A protein surface that mixes nonpolar side chains, exposed backbone and charged groups poses a chemical problem: a binder has to cover the greasy parts closely while leaving the polar ones with either water or a partner. Here that surface belongs to the archaeal large ribosomal subunit protein eL30, and the binder is a helical minibinder of 78 residues.

Target sequence: MDLNREIRQAVTTGKVILGPEKSLKSLKLGHAKSVILALNCSEAVRADIEHYAKLAGIPIHFYQGDSAELGLACGKPFLVSVMTVLDPGSSNILNIGGT

Starting binder sequence: SDATFFRIREILFKIEAGGEEGQEELLKELAEEGRKHSLRELEKALKVAKKLRKKSKYQKARLRFIEKWLRNLIANRQ

In silico complex, binder last:
Amino acid sequence: MDLNREIRQAVTTGKVILGPEKSLKSLKLGHAKSVILALNCSEAVRADIEHYAKLAGIPIHFYQGDSAELGLACGKPFLVSVMTVLDPGSSNILNIGGT
Amino acid sequence: SDATFFRIREILFKIEAGGEEGQEELLKELAEEGRKHSLRELEKALKVAKKLRKKSKYQKARLRFIEKWLRNLIANRQ
């Protein structure tokens, strides 16, 4: 799986949340299907995400890059520390680790 | 078109000239404009971003990241 391709495809054809505040809200509301964290995501944000993801049974995956690299993978000119997938669209993003 | 390129150029000038306040909103606007533009317009925007980065005192890092973002968009249009 080319994760960068799947991330871009999820952003363009699916429904994703970028940023920690809205991501936490989506986890609390039970709308999230998976979460991707940049390696330099702050400990405070990571702890909150892990807590609510565990309660919701949602997998967390670590992107092998910092928030600048994840932002570029999303096709955005800004940093992305947290990416939450609500709808994978045509991507295989929900299959991380399944092949 | 020239009109949509001038929009991107205006946003880039504001990013270079501004302080940290308002940068998040400018970057969101830039993302929307980048989605709308042709390959030719993106290449013109890249030239503007390079020029602004070379002269910028306070926004060199942000403009260098914007250049990288533009190069990614250009590569994906081919």

The starting binder sets its helices 2 and 4 against the target loop around Pro77 and Phe78, with helix 4 also meeting the target's helical Ala68 and Leu72. All structures and outcomes here come from computation, not from experiment. Each design is made from, and compared with, the best one so far, called the incumbent.

## Design 1: Leu27 to Met

Binder Leu27, on helix 2, rests against target Phe78. What is the likely effect of changing it to Met?

Prediction: Likely a large loss in binding. The model finds no reliable placement for the binder. One inference is that this spot needs the compact, branched shape of Leu, which flexible Met lacks.

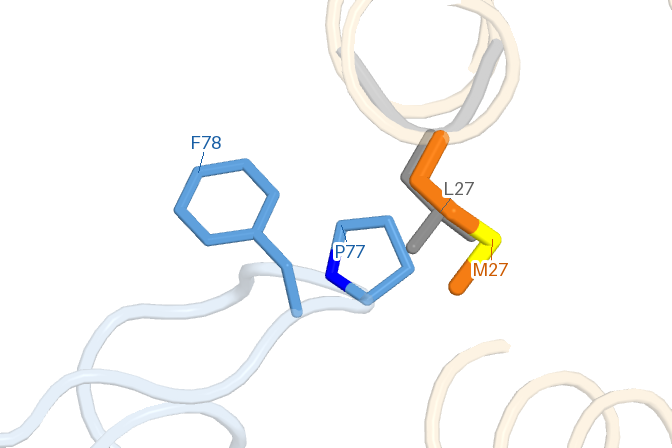
Leu27 to Met beside target Pro77 and Phe78, with the old side chain in gray, the new one in orange and target residues in blue. Here and below, any dashes link polar atoms that lie close in one sampled model; the text goes by what most predictions agree on, which may be fewer bonds.

## Design 2: Phe65 to Gln

Binder Phe65, on helix 4, nestles among target Ala68, Leu72, Pro77 and Phe78. Does a substitution to Gln affect binding?

Prediction: It seems to, and binding weakens sharply. No dependable complex emerges, probably because a polar amide cannot replace an aromatic ring among these nonpolar neighbors.

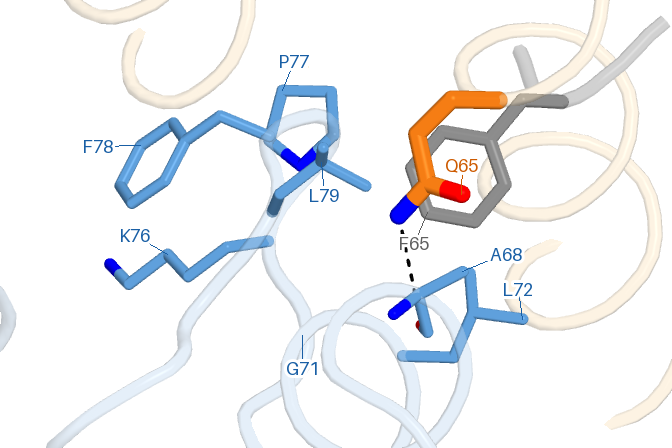
Phe65 to Gln, with target residues including Ala68, Leu72, Pro77 and Phe78.

## Design 3: Lys68 to Glu

Binder Lys68, on helix 4, lies against target Leu72. With Glu here, is binding stronger or weaker?

Prediction: Neither; it should be about equal. Glu also touches Leu72, suggesting that the contact uses the carbon stretch of the side chain and cares little about its charge. The incumbent keeps Lys.

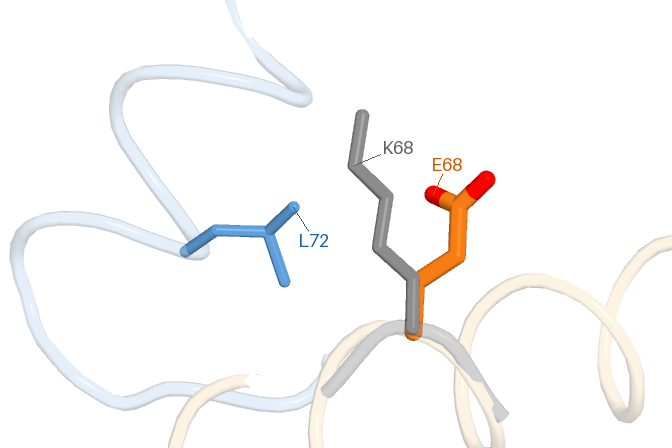
Lys68 to Glu next to target Leu72.

## Design 4: Phe65 to Tyr

Tyr adds a hydroxyl to the binder ring that contacts target Ala68, Leu72, Pro77 and Phe78. Does this reduce the binder's hold?

Prediction: Yes, the modelled hold is reduced. Tyr keeps those contacts, reaches target Leu79 and forms hydrogen bonds to the backbone of target Ala68 and Phe78. The bonds may not repay the cost of taking the hydroxyl out of water and fitting it in.

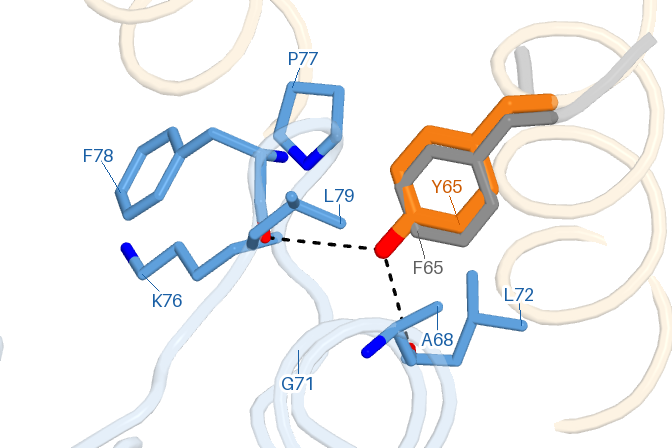
Phe65 to Tyr among target residues including Ala68, Leu72, Phe78 and Leu79.

## Design 5: Leu27 to Phe

Would the binder bind better or worse if its Leu27, which touches target Phe78, became Phe?

Prediction: Much worse, apparently. The binder has no trustworthy position on the target. Aromatic rings often pair well, but this one may be too bulky or rigid for the space that Leu fills.

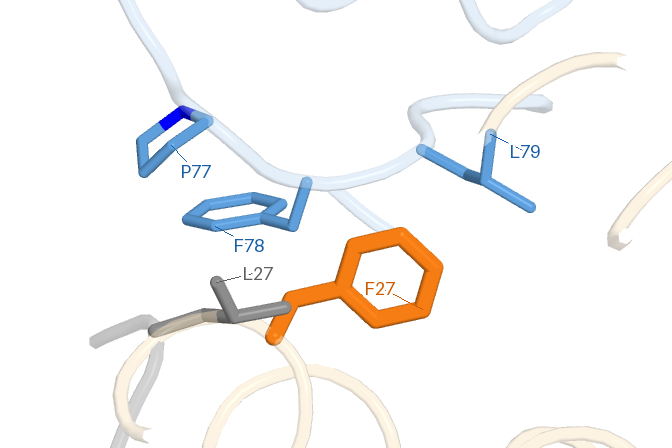
Leu27 to Phe with target Pro77, Phe78 and Leu79.

## Design 6: Leu27 to Tyr

This substitution puts a ring bearing a hydroxyl where binder Leu27 meets target Phe78. Does it leave binding intact?

Prediction: No, it is expected to impair binding severely. The bound arrangement is again uncertain. Since Met and Phe also fare badly, shape is a likelier cause than the hydroxyl alone.

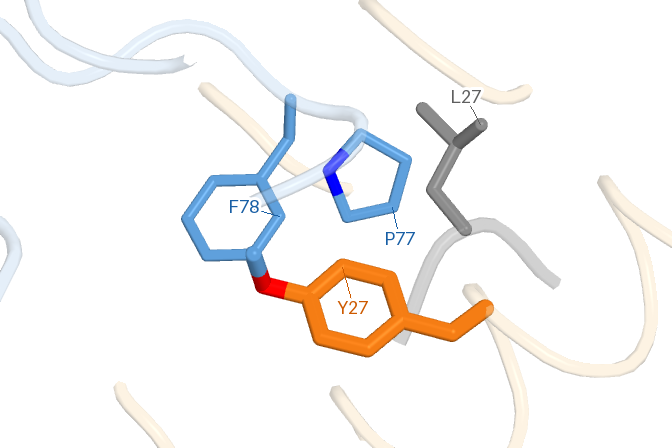
Leu27 to Tyr near target Pro77 and Phe78.

## Design 7: Ala31 to Tyr

Binder Ala31, on helix 2, sits against target Pro77. What is the likely effect of replacing it with Tyr?

Prediction: Likely a steep loss in binding. No convincing complex is found. The small Ala presumably lets the helix lie close to the target loop, whereas a large ring would hold them apart.

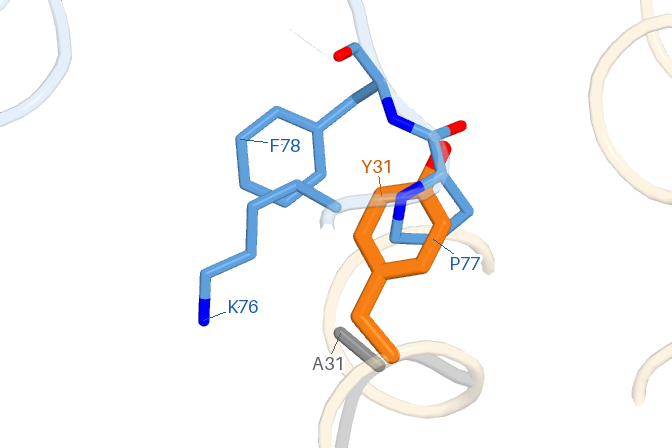
Ala31 to Tyr, overlaid on the earlier design's pose, with target Lys76, Pro77 and Phe78.

## Design 8: Leu30 to Ala

Binder Leu30, also on helix 2, contacts target Pro77. Does shortening it to Ala affect binding?

Prediction: It seems to, and binding weakens greatly. The model cannot place this variant with confidence. Trimming Leu may leave a gap beside the proline or loosen the packing of the binder's own helices.

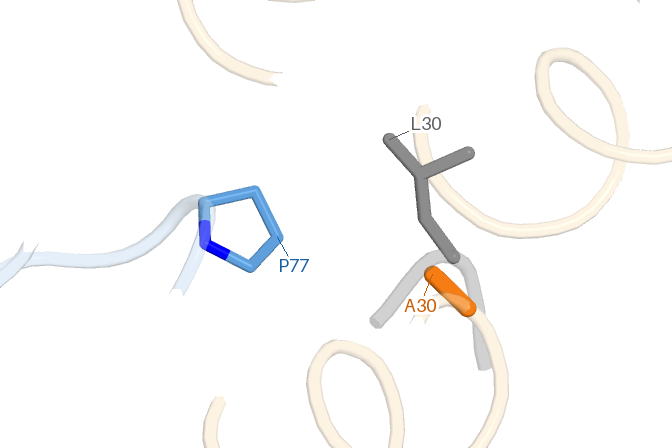
Leu30 to Ala, superimposed on the earlier design's pose, beside target Pro77.

## Design 9: Ala31 to Glu

Glu replaces the methyl group that binder Ala31 presents to target Pro77. Is binding stronger or weaker?

Prediction: Far weaker, with no well-defined way of docking. Both Glu and Tyr outsize Ala, so crowding is a plausible shared cause, and burying a charge could add to the cost.

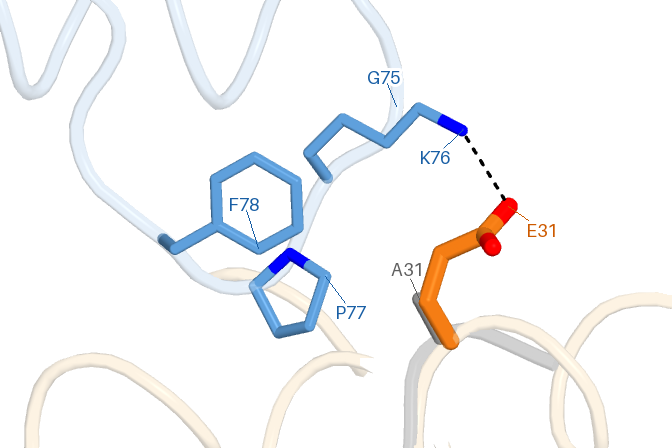
Ala31 to Glu alongside target Gly75, Lys76, Pro77 and Phe78.

## Design 10: Arg35 to Glu

Binder Arg35, on helix 2, makes no consistent contact with the target. Does changing it to Glu reduce the binder's hold?

Prediction: No, the modelled hold becomes firmer. Glu35 forms a salt bridge with target Lys76, so reversing the charge probably turns a repulsion into an attraction. This design becomes the incumbent, and Glu35 is carried forward.

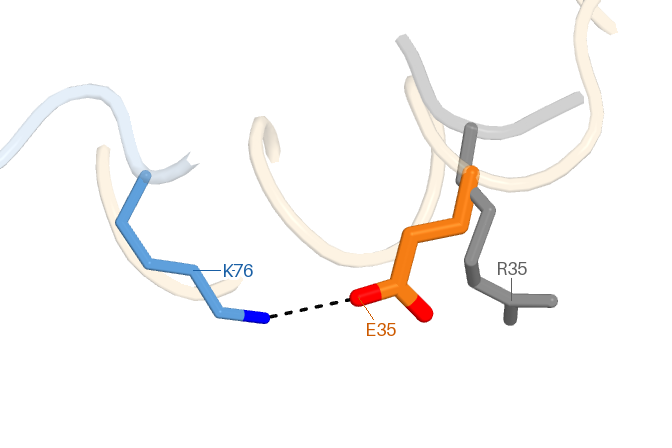
Arg35 to Glu with target Lys76.

## Design 11: Phe65 to Tyr, with Glu35 present

In the new incumbent, binder Phe65 touches target Ala68, Leu72, Pro77, Phe78 and Leu79. Would this binder bind better or worse with Tyr there?

Prediction: Worse, apparently. Tyr again forms hydrogen bonds to the backbone of target Ala68 and Phe78, but this time lacks the Leu79 contact. It falls behind with or without that contact, which points to the hydroxyl as the burden.

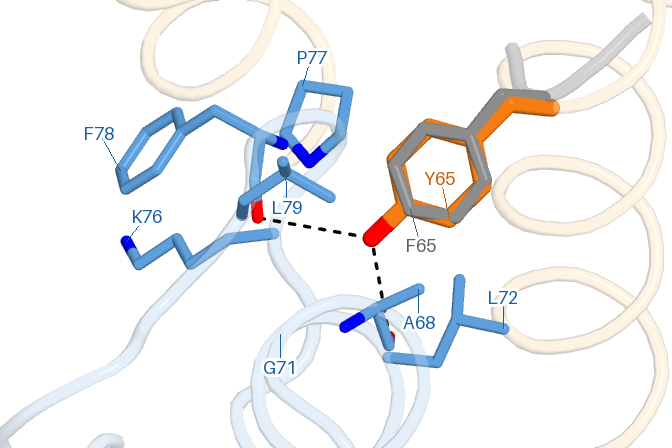
Phe65 to Tyr amid target residues including Ala68, Pro77, Phe78 and Leu79.

## Design 12: Leu30 to Lys

Lys brings a positive charge to the place where binder Leu30 leans on target Pro77. Does this leave binding intact?

Prediction: No, computed binding is badly impaired, and no reliable bound structure results. Lys has the length that Ala lacks, so together they suggest a need for nonpolar bulk at this position.

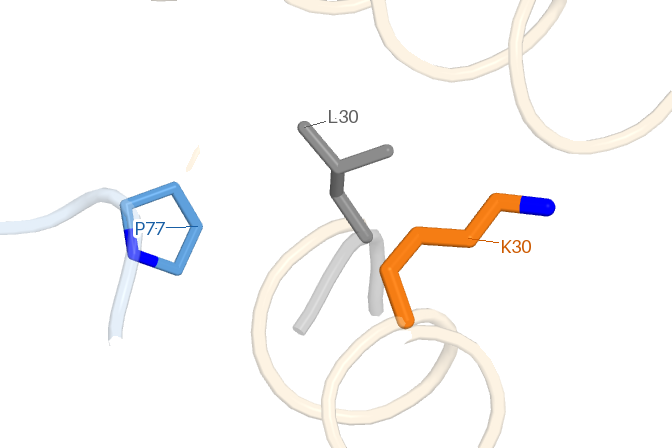
Leu30 to Lys, placed on the earlier design's pose, near target Pro77.

## Design 13: Lys28 to Glu

Binder Lys28, on helix 2, only grazes target Phe78. What is the likely effect of a substitution to Glu?

Prediction: Likely a gain in binding. Glu28 makes the same marginal contact, so direct contacts do not explain the result. A less positive binder may sit more comfortably near the target's basic side chains. The incumbent now carries Glu28 and Glu35.

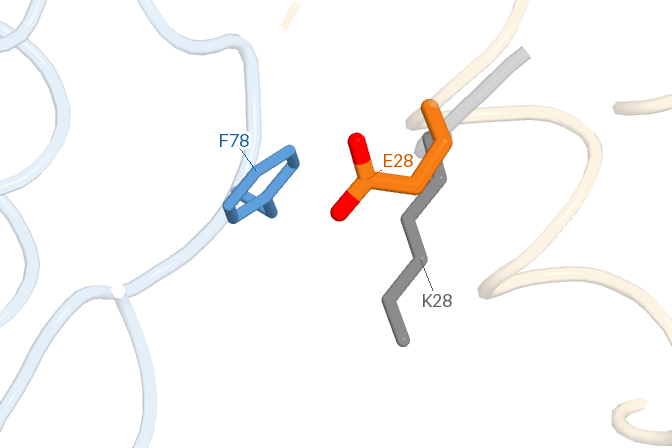
Lys28 to Glu beside target Phe78.

## Design 14: Leu27 to Val

In this incumbent, binder Leu27 meets both Pro77 and Phe78 of the target. Does the smaller Val affect binding?

Prediction: It seems to, and binding weakens. Val keeps both contacts, but binder Leu30 loses its contact with target Pro77. The shorter side chain may shift how the helix sits, although the penalty is milder than with Met, Phe or Tyr.

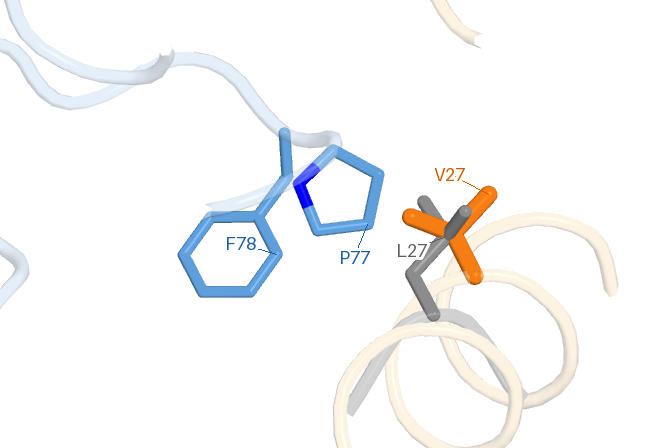
Leu27 to Val with target Pro77 and Phe78.

## Design 15: Glu28 to His

Binder Glu28 just brushes target Phe78. With His in its place, is binding stronger or weaker?

Prediction: Neither; it should be about equal. His lies more fully against Phe78 without a clear benefit. Because mostly neutral His matches Glu, the earlier gain may owe more to removing Lys than to adding an acid. Glu28 stays.

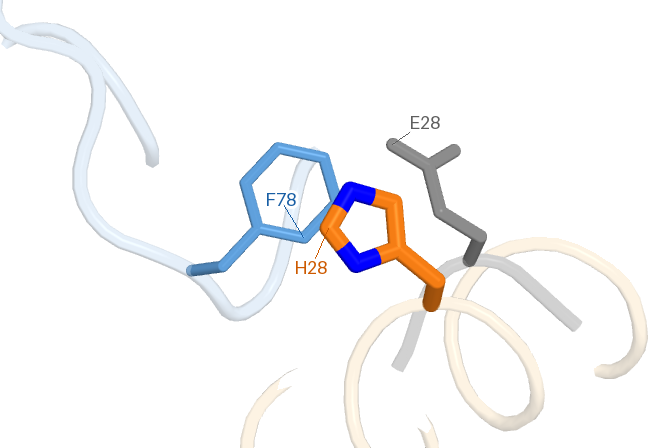
Glu28 to His next to target Phe78.

## Design 16: Asn76 to Glu

Binder Asn76, on helix 4, has only a glancing contact with target Arg8. Does changing it to Glu reduce the binder's hold?

Prediction: No, the modelled hold becomes much firmer. Glu76 forms a salt bridge with Arg8, probably because it has both the charge and the extra reach that Asn lacks. It joins Glu28 and Glu35 in the new incumbent.

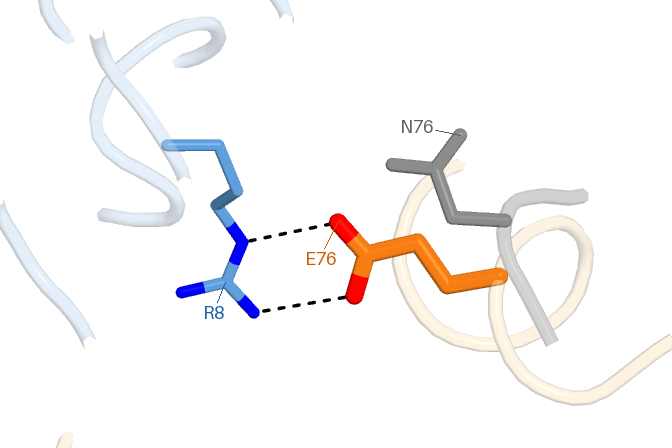
Asn76 to Glu with target Arg8.

## Design 17: Glu76 to Trp

Binder Glu76 pairs with target Arg8. Would the binder bind better or worse after a substitution to Trp?

Prediction: Worse, apparently. Trp rests on target Arg5, the salt bridge disappears, and binder Trp69 no longer packs against target Gly75. The large ring seems a poor trade for the charge pair, and Glu76 remains.

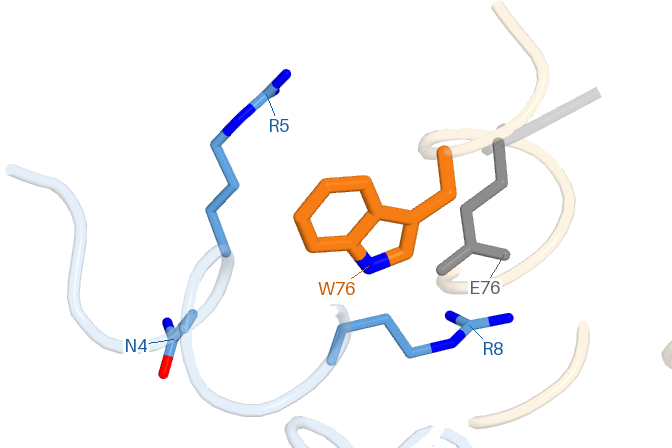
Glu76 to Trp near target Asn4, Arg5 and Arg8.

## Design 18: Lys68 to Tyr

Binder Lys68 still lies along target Leu72. Does replacing it with Tyr leave binding intact?

Prediction: No, it is expected to impair binding. Tyr scarcely contacts Leu72. Lys and Glu both maintain that contact, so a flexible chain may settle there more easily than a rigid ring.

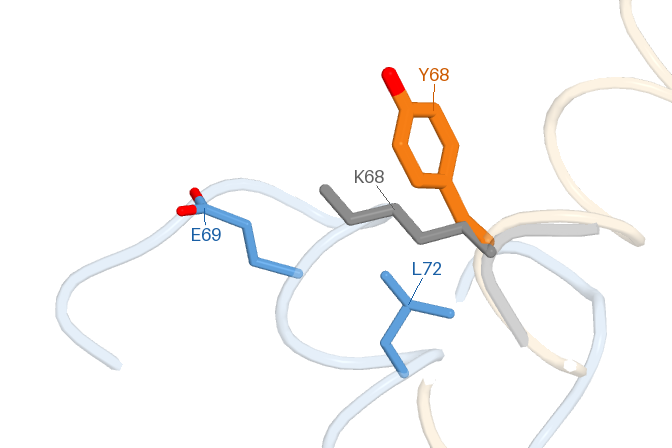
Lys68 to Tyr beside target Glu69 and Leu72.

## What this target wants

The best design overall is design 16, which combines Lys28 to Glu, Arg35 to Glu and Asn76 to Glu. It is predicted to bind far better than the start, and its interface is modelled with confidence.

Final binder sequence: SDATFFRIREILFKIEAGGEEGQEELLEELAEEGEKHSLRELEKALKVAKKLRKKSKYQKARLRFIEKWLRNLIAERQ

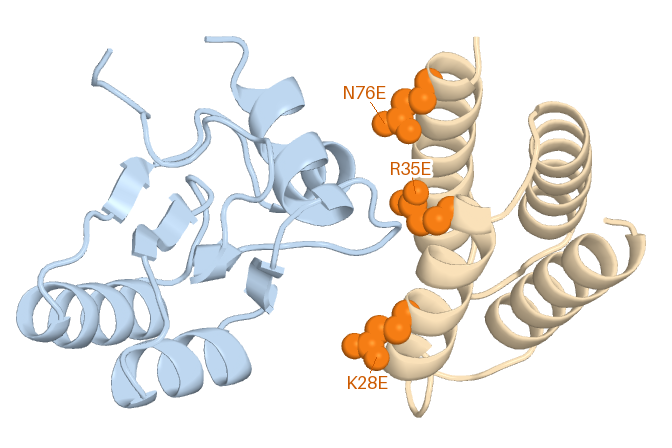
The whole final complex, with the target in pale blue, the binder in pale orange and the side chains that differ from the start as orange spheres.

The predictions favor a closely fitted nonpolar center around target Pro77 and Phe78. On binder helix 2, that means the shape of Leu at 27, nonpolar bulk at 30 and the small Ala at 31. On helix 4, Phe65 spans the target's loop and helix, while a flexible side chain at 68, Lys or Glu, lies against target Leu72. Binder Trp69 covers target Gly75, Lys76 and Pro77 and forms a hydrogen bond to the Gly75 backbone, though no substitution tests its importance.

Around that center, the predictions favor acids at binder positions 35 and 76, and Glu or His over Lys at 28. In the final model both Glu35 and Glu76 pair with target Arg8, whereas Glu35 pairs with target Lys76 when first introduced, so its partner is not fixed.

The changes to avoid, on these predictions, are reshaping binder Leu27, shrinking or charging Leu30, enlarging Ala31, adding polarity at 65, and placing a large aromatic ring at 68 or 76.